The starting design was a 69-residue minibinder that laid one strand along a loop of its target, a DUF4926 domain-containing protein from Mucilaginibacter. Structures and binding effects described here were predicted by a model, and experiments might show otherwise.

Target sequence: MNPDELTGLTVMVHPLLWDDPAGRTGQIGVITEADRGQYDYLVRFDDKMRAHYSAGALQVLQPPEKLYELMENRATTLSPGVLNDLHTLVLLQRYGSARQFRTAFELVQQHEHLQPLATLSLEEALGEYRGCRVGR

Starting binder sequence: MTRRYRVRAYDRGRLIYEFVAEKTERNGRADYSVSAADRAALASFGITLKPNGRLTPASRRYFFLREEI

Modelled complex:
């Protein structure tokens, strides 16, 4: 994975971030610059303002293959509504536009039970998707 | 209203310190009360809180997550 793979990525500022100087917890934006060596990710929001965050301060969507795995492993313990929402998250990601990714995050925000299932921190995602791992 | 948070401080993804912050919110602005011992511990990591308990600008390698208690 290289920095160019992160530019254009839709992220959400961690909703539990303590004392965000930019005041944007829970807001959805797009990474426009990434500097892993400086631990610095520049995120642009809908008002066209930008703010810097660490990878741990940002959340990404669980990839479709992980969501499918969750749906299969938890089919008997999750409600039909949650399973339908997880499937919707898969479909939105497969279309792949920033708009669809934003819609996916908005669905997650509207359904508190989806948040721990459907998101992980960018830092965690980068640890799982380092250059020797090709997750799709 | 006054709320208490357990705050976990991370350095490049590793938990380095945990403390309690009491939030006071007035007109949409939040201030925090953090003990002197916790302020000193944070300072030993290079993390400085303002007198009102908010973070000063710091290295992007740190991030803080809250949990209401």
């Amino acid at each position: 994975m290289n920095p160019d793979e992160l530019t254009g990525l839709t992220v959400m500022v961690h909703p539990l971030l303590w004392d965000d100087p930019a005041g944007r917890t829970g807001q959805i934006g797009v990474i426009t610059e990434a500097d892993r060596g400086q631990y610095d990710y520049l995120v642009r929001f809908d008002d066209k303002m930008r703010a810097h965050y660490s990878a741990g301060a940002l959340q990404v969507l669980q990839p479709p293959e992980k969501l499918y795995e969750l749906m299969e492993n938890r089919a008997t313990t999750l409600s039909p509504g949650v399973l339908n929402d997880l499937h919707t998250l898969v479909l939105l990601q497969r279309y792949g536009s920033a708009r669809q990714f934003r819609t996916a995050f908005e669905l997650v925000q509207q359904h508190e039970h989806l948040q721990p299932l459907a998101t992980l921190s960018l830092e965690e995602a980068l640890g799982e998707y380092r250059g020797c791992r090709v997750g799709r | 209203m006054t709320r208490r948070y357990r705050v976990r401080a991370y350095d490049r993804g590793r938990l380095i310190y945990e403390f309690v912050a009491e939030k006071t919110e007035r007109n949409g602005r939040a201030d925090y009360s953090v003990s002197a011992a916790d302020r000193a511990a944070l300072a030993s990591f290079g993390i400085t809180l303002k007198p009102n308990g908010r973070l000063t600008p710091a290295s992007r390698r740190y991030f803080f997550l809250r949990e209401e208690i």

Binder F64 and R66 formed backbone hydrogen bonds with target W18 and L16, while side chains from several binder strands surrounded the W18 ring. Binder R54 and R60 formed salt bridges with target D19 and D40, respectively. Each variant was compared with the template, meaning the best design up to that point. All substitutions were in the binder.

The first variant combined A21→L, R60→V and F64→L. The strand residues A21 and F64 had touched target W18, and loop residue R60 had met target Y39, D40 and H52. Predicted affinity decreased sharply. No reliable binding pose emerged; losing the salt bridge or reshaping the surface around W18 could have been responsible.

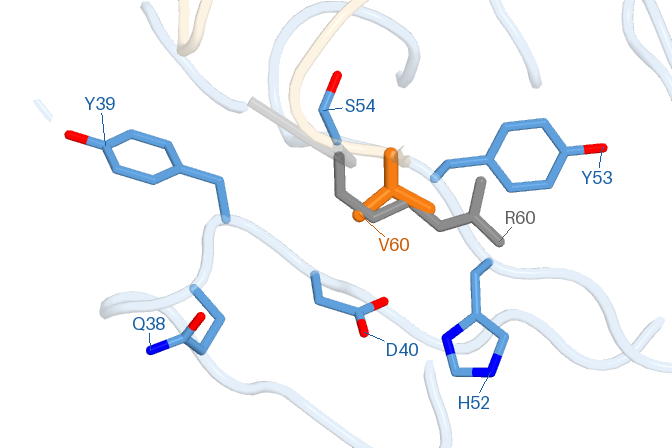
R60→V beside target Y39, D40 and H52, with the old side chain in gray, the new one in orange and target residues in blue. In every panel, a dashed line is a polar contact in that particular model; the discussion ignores those that don't recur across predictions.

V7→I and Y32→M altered strand residues that lay against target W18, with Y32 also reaching target D19. The pair was expected to reduce affinity greatly. The model could not place this binder with confidence, perhaps because a flexible methionine and a larger isoleucine fitted the tryptophan less well.

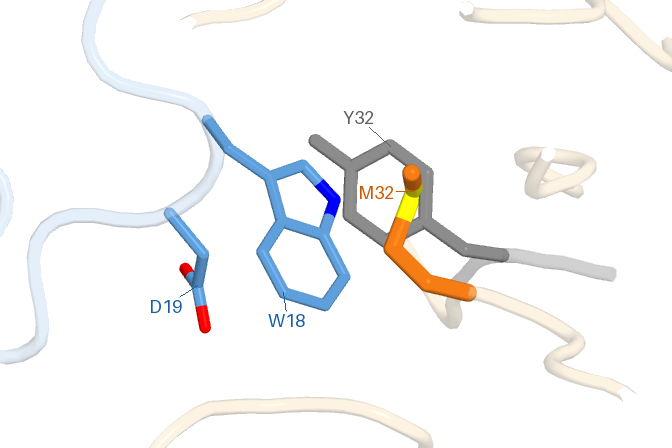
Y32→M near target W18 and D19.

G13→N and L55→W changed a loop glycine whose backbone bonded to target E123 and a strand leucine resting on target W18 and D19. This variant came out ahead in the prediction and became the template. N13 hydrogen-bonded to the backbone of target Q38 and G56, while W55 kept the leucine's contacts, including its backbone bond to D19. Binder F63 also gained contact with target L17 and S54, although F19 left target W18. Either the new polar bonds or the broader aromatic surface may have helped.

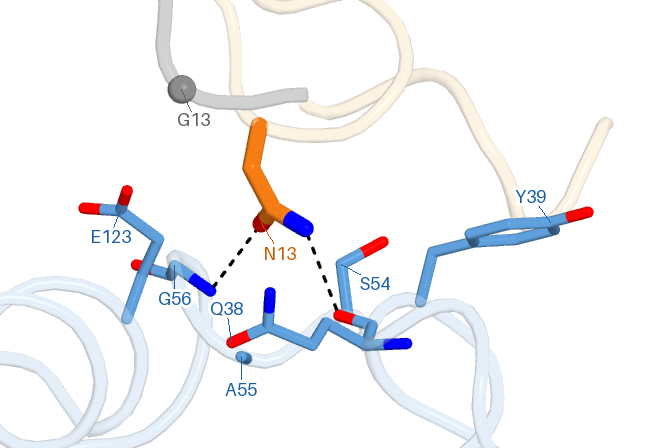
G13→N among target Q38, G56 and E123.

N13→D, G53→E and R66→A were tested together. N13 had bonded to the target backbone, strand residue G53 had grazed target W18 and D19, and R66 had paired with target L16 while leaning on W18. A large predicted loss followed. The pose was uncertain, plausibly because new carboxylates near target E123 and D19 were repelled, or because alanine left W18 less covered.

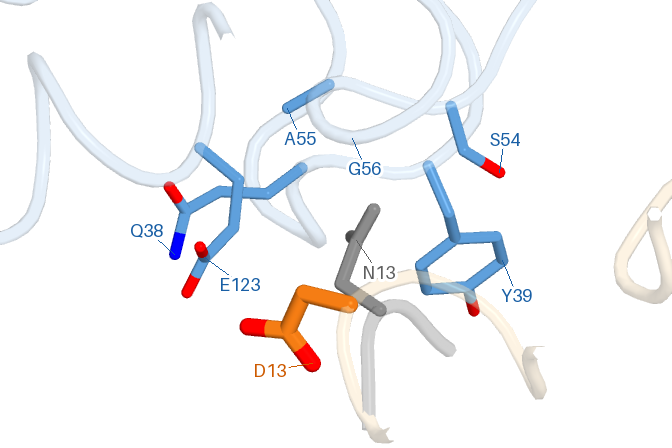
N13→D near target Q38, G56 and E123, with the variant overlaid on the earlier design's pose.

R54→L and R60→L replaced the arginines paired with target D19 and D40. Predicted affinity fell steeply. No dependable pose was found, consistent with leucine being unable to offer these aspartates either charge or hydrogen bonds.

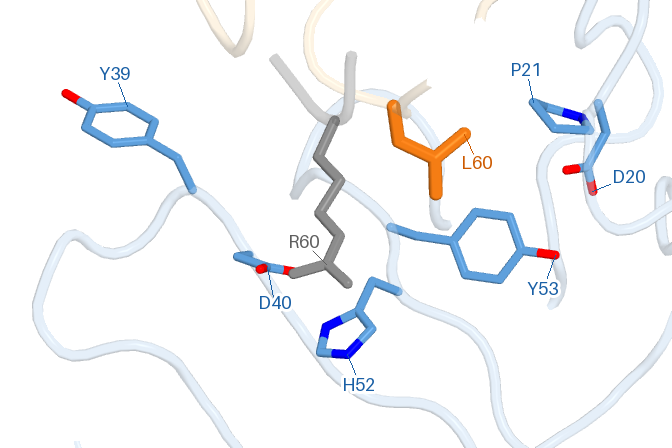
R60→L near target Y39, D40 and H52.

Another variant joined V7→I and L49→I, at strand positions touching target W18, with R54→Q at the salt bridge to target D19. It came out far behind in the prediction. Both isoleucines still met W18, but Q54 only brushed D19, and binder A21 and W55 lost contact with W18. The missing charge or subtly disturbed packing could explain the result.

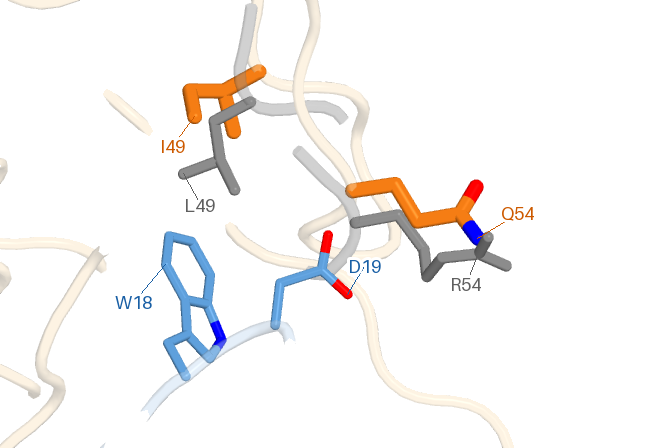
R54→Q and L49→I around target W18 and D19.

R54→L and R66→M exchanged the arginine at target D19 and the one along target L16 and W18. The combination was expected to reduce affinity substantially, and its placement was unreliable. As in the earlier variants altered at position 54, a positive charge had been removed from beside D19, though its share of the effect was not isolated.

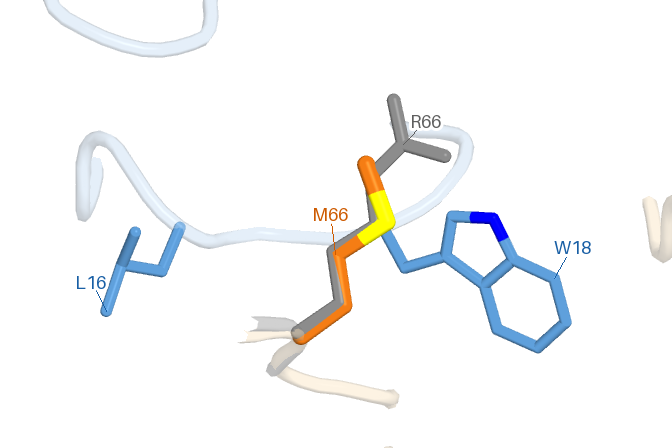
R66→M next to target L16 and W18.

R12→V and F64→L affected a loop residue resting on target Y39 and a strand residue backbone-bonded to target W18. The predicted loss was large. No convincing complex formed. Leucine can make the same backbone bond, so the cause may have been the loss of the phenyl ring or of the arginine's reach and charge.

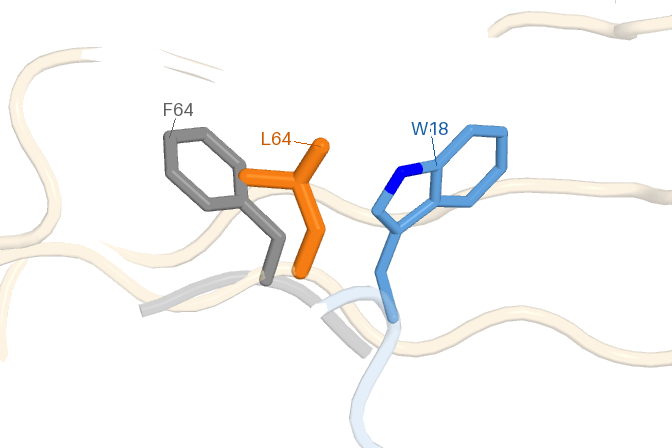
F64→L beside target W18.

N13→K and L65→W changed the asparagine bonded to target Q38 and G56 and the strand leucine nestled against target H14, L16 and L17. Predicted affinity decreased markedly. The binding mode was unresolved; lysine may have been too long to reproduce the asparagine's bonds, or tryptophan too bulky for the leucine's place.

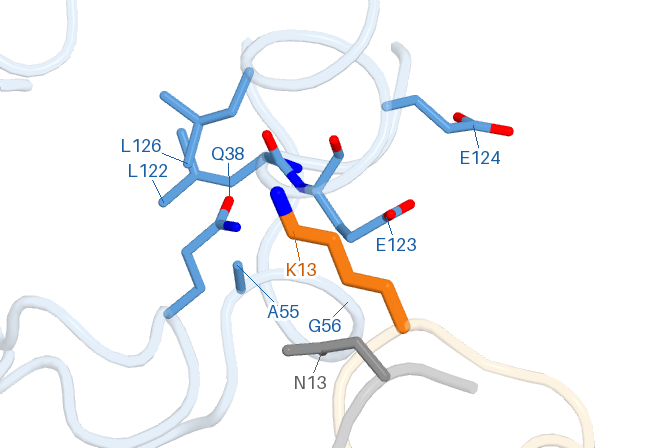
N13→K near target Q38, G56 and E123, with the variant superimposed on the earlier design's pose.

P57→R, A58→P and R61→H all fell in one binder loop, where P57 and A58 had made no lasting target contact and R61 had touched target Y39. Predicted affinity increased, and all three were carried forward. R57 formed a salt bridge with target D19, bonded to its backbone and lay against target P21. P58 stayed off the target, H61 touched it only lightly, and binder N13 gave up its bond to target G56. The added pairing with D19 was the likeliest benefit, although proline might also have stiffened the loop.

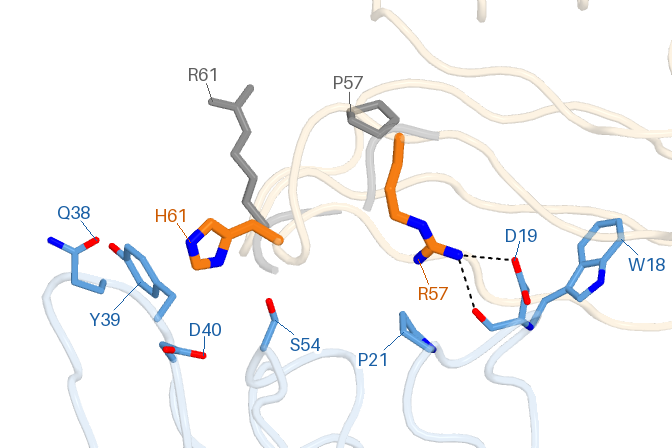
P57→R and R61→H with target D19, P21, Y39 and D40.

R12→H, R57→Q and F63→L came next. R12 had skimmed target Q38, Y39 and S54, R57 had engaged target D19, and strand residue F63 had covered target L17, S54, G56 and A57. The variant fell well behind in the prediction. It lacked a trustworthy pose, possibly because glutamine could not sustain the salt bridge and leucine covered less surface.

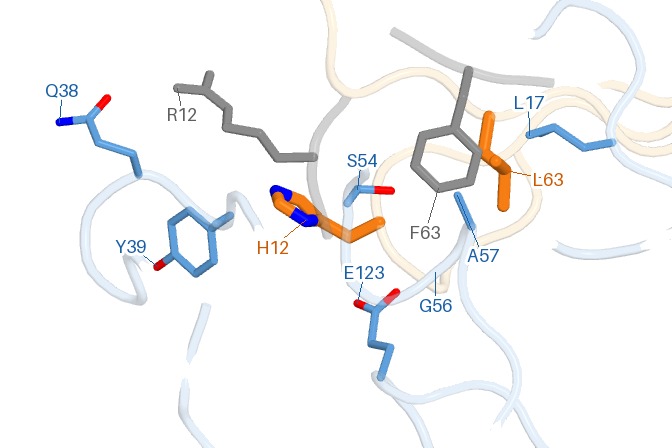
F63→L and R12→H near target L17, Y39, S54 and G56.

Y17→R and E68→R involved strand positions with no persistent target contact. They gave a predicted gain and entered the template. Neither arginine engaged the target steadily, so contacts did not explain the result. A more positive binder might have suited the acidic residues of the site.

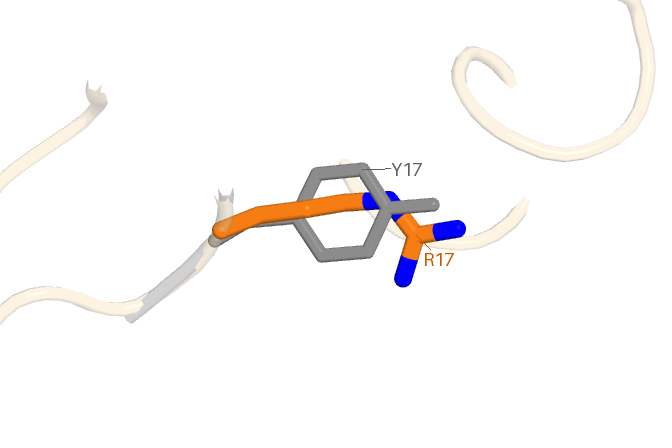
Y17→R, with no target residue near enough to be shown.

L49→F and F63→L swapped aliphatic and aromatic side chains, the first against target W18 and the second across target L17, S54, G56 and A57. The swap was expected to reduce affinity considerably. F49 no longer held W18 and L63 lost S54, although binder F64 gained contact with W18. Each site apparently depended on shape as well as hydrophobicity.

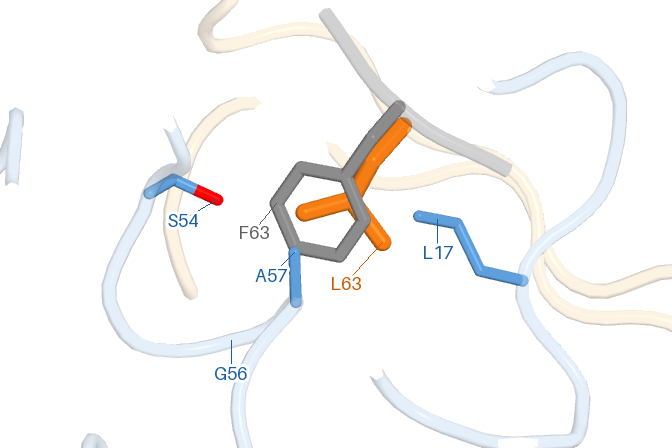
F63→L over target L17, S54, G56 and A57.

L65→Y and R66→Q modified neighboring strand residues, which had contacted target H14, L16 and L17, and target L16 and W18, respectively. Predicted affinity dropped heavily. Yet both positions kept their contacts, and Y65 added a hydrogen bond to the backbone of target G56. The contacts offered no explanation; crowding by the ring or the lost positive charge remained possibilities.

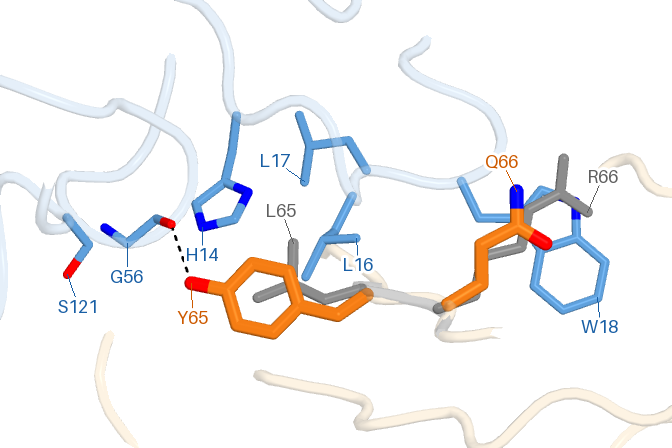
L65→Y and R66→Q along target H14, L16, L17 and W18.

R57→L, R60→V and F64→V replaced the loop arginines bound to target D19 and D40 and the phenylalanine backbone-bonded to target W18. The result was a large predicted loss. V64 preserved the backbone bond and touched W18, but L57 and V60 both disengaged, which pointed to the missing salt bridges as the probable cause.

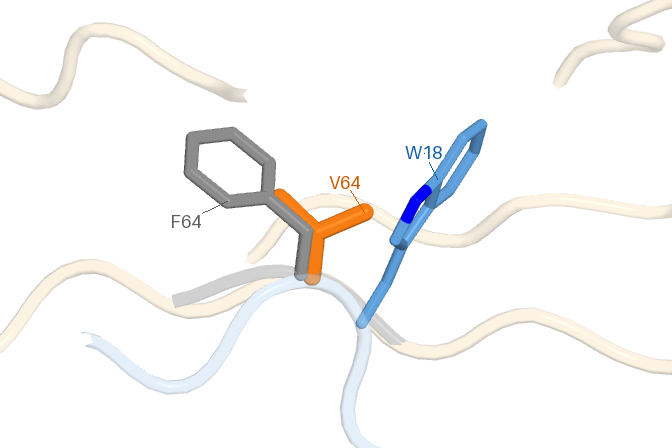
F64→V beside target W18.

R57→E and F63→L reversed the charge facing target D19 and shrank the side chain spanning target L17, S54, G56 and A57. This variant came out far behind in the prediction. No well-defined pose was obtained. Repulsion from D19 was a likely factor, but F63→L had also featured in earlier losses.

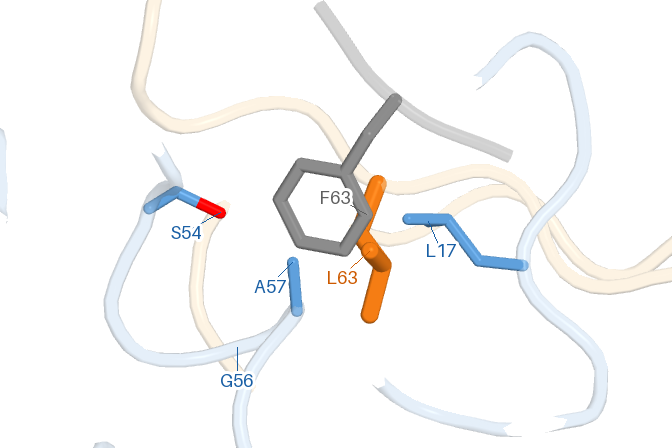
F63→L against target L17, S54, G56 and A57.

The best design overall carried G13→N, Y17→R, L55→W, P57→R, A58→P, R61→H and E68→R. It came out far ahead of the starting design in the prediction, with a confidently modelled interface.

Best binder sequence: MTRRYRVRAYDRNRLIREFVAEKTERNGRADYSVSAADRAALASFGITLKPNGRWTRPSRHYFFLRERI

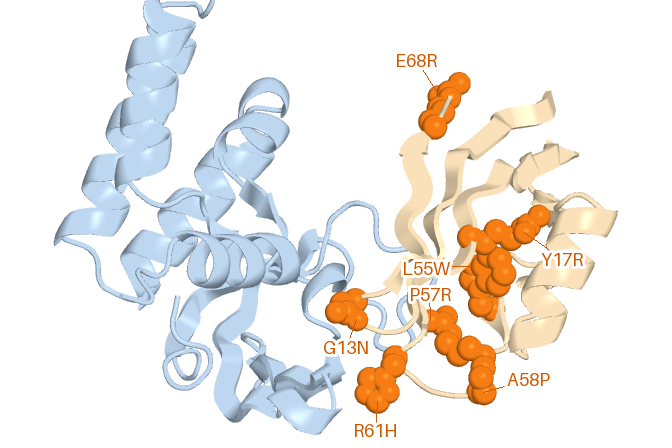
The final complex, with the target in pale blue, the binder in pale orange and side chains differing from the start as orange spheres.

Because substitutions were always tested in groups, preferences at single positions remained inferences. The predictions favored a strand pairing with target L16 and W18 through the backbones of binder R66 and F64, with closely fitted hydrophobic side chains around W18 from V7, A21, Y32, L49 and W55. Alongside these, they favored aromatic F63 over target L17 and G56, aliphatic L65 against target H14, L16 and L17, and a small, neutral, polar N13 near target Y39 and E123.

The target's aspartates appeared to call for arginine, at binder positions 54 and 57 beside D19 and at 60 beside D40, although R54 retained only packing contact in the best design. The predictions argued against removing these arginines or R66, placing carboxylates near target D19 or E123, enlarging L65, shrinking F63 or F64, and assuming that one hydrophobic side chain could stand in for another around W18.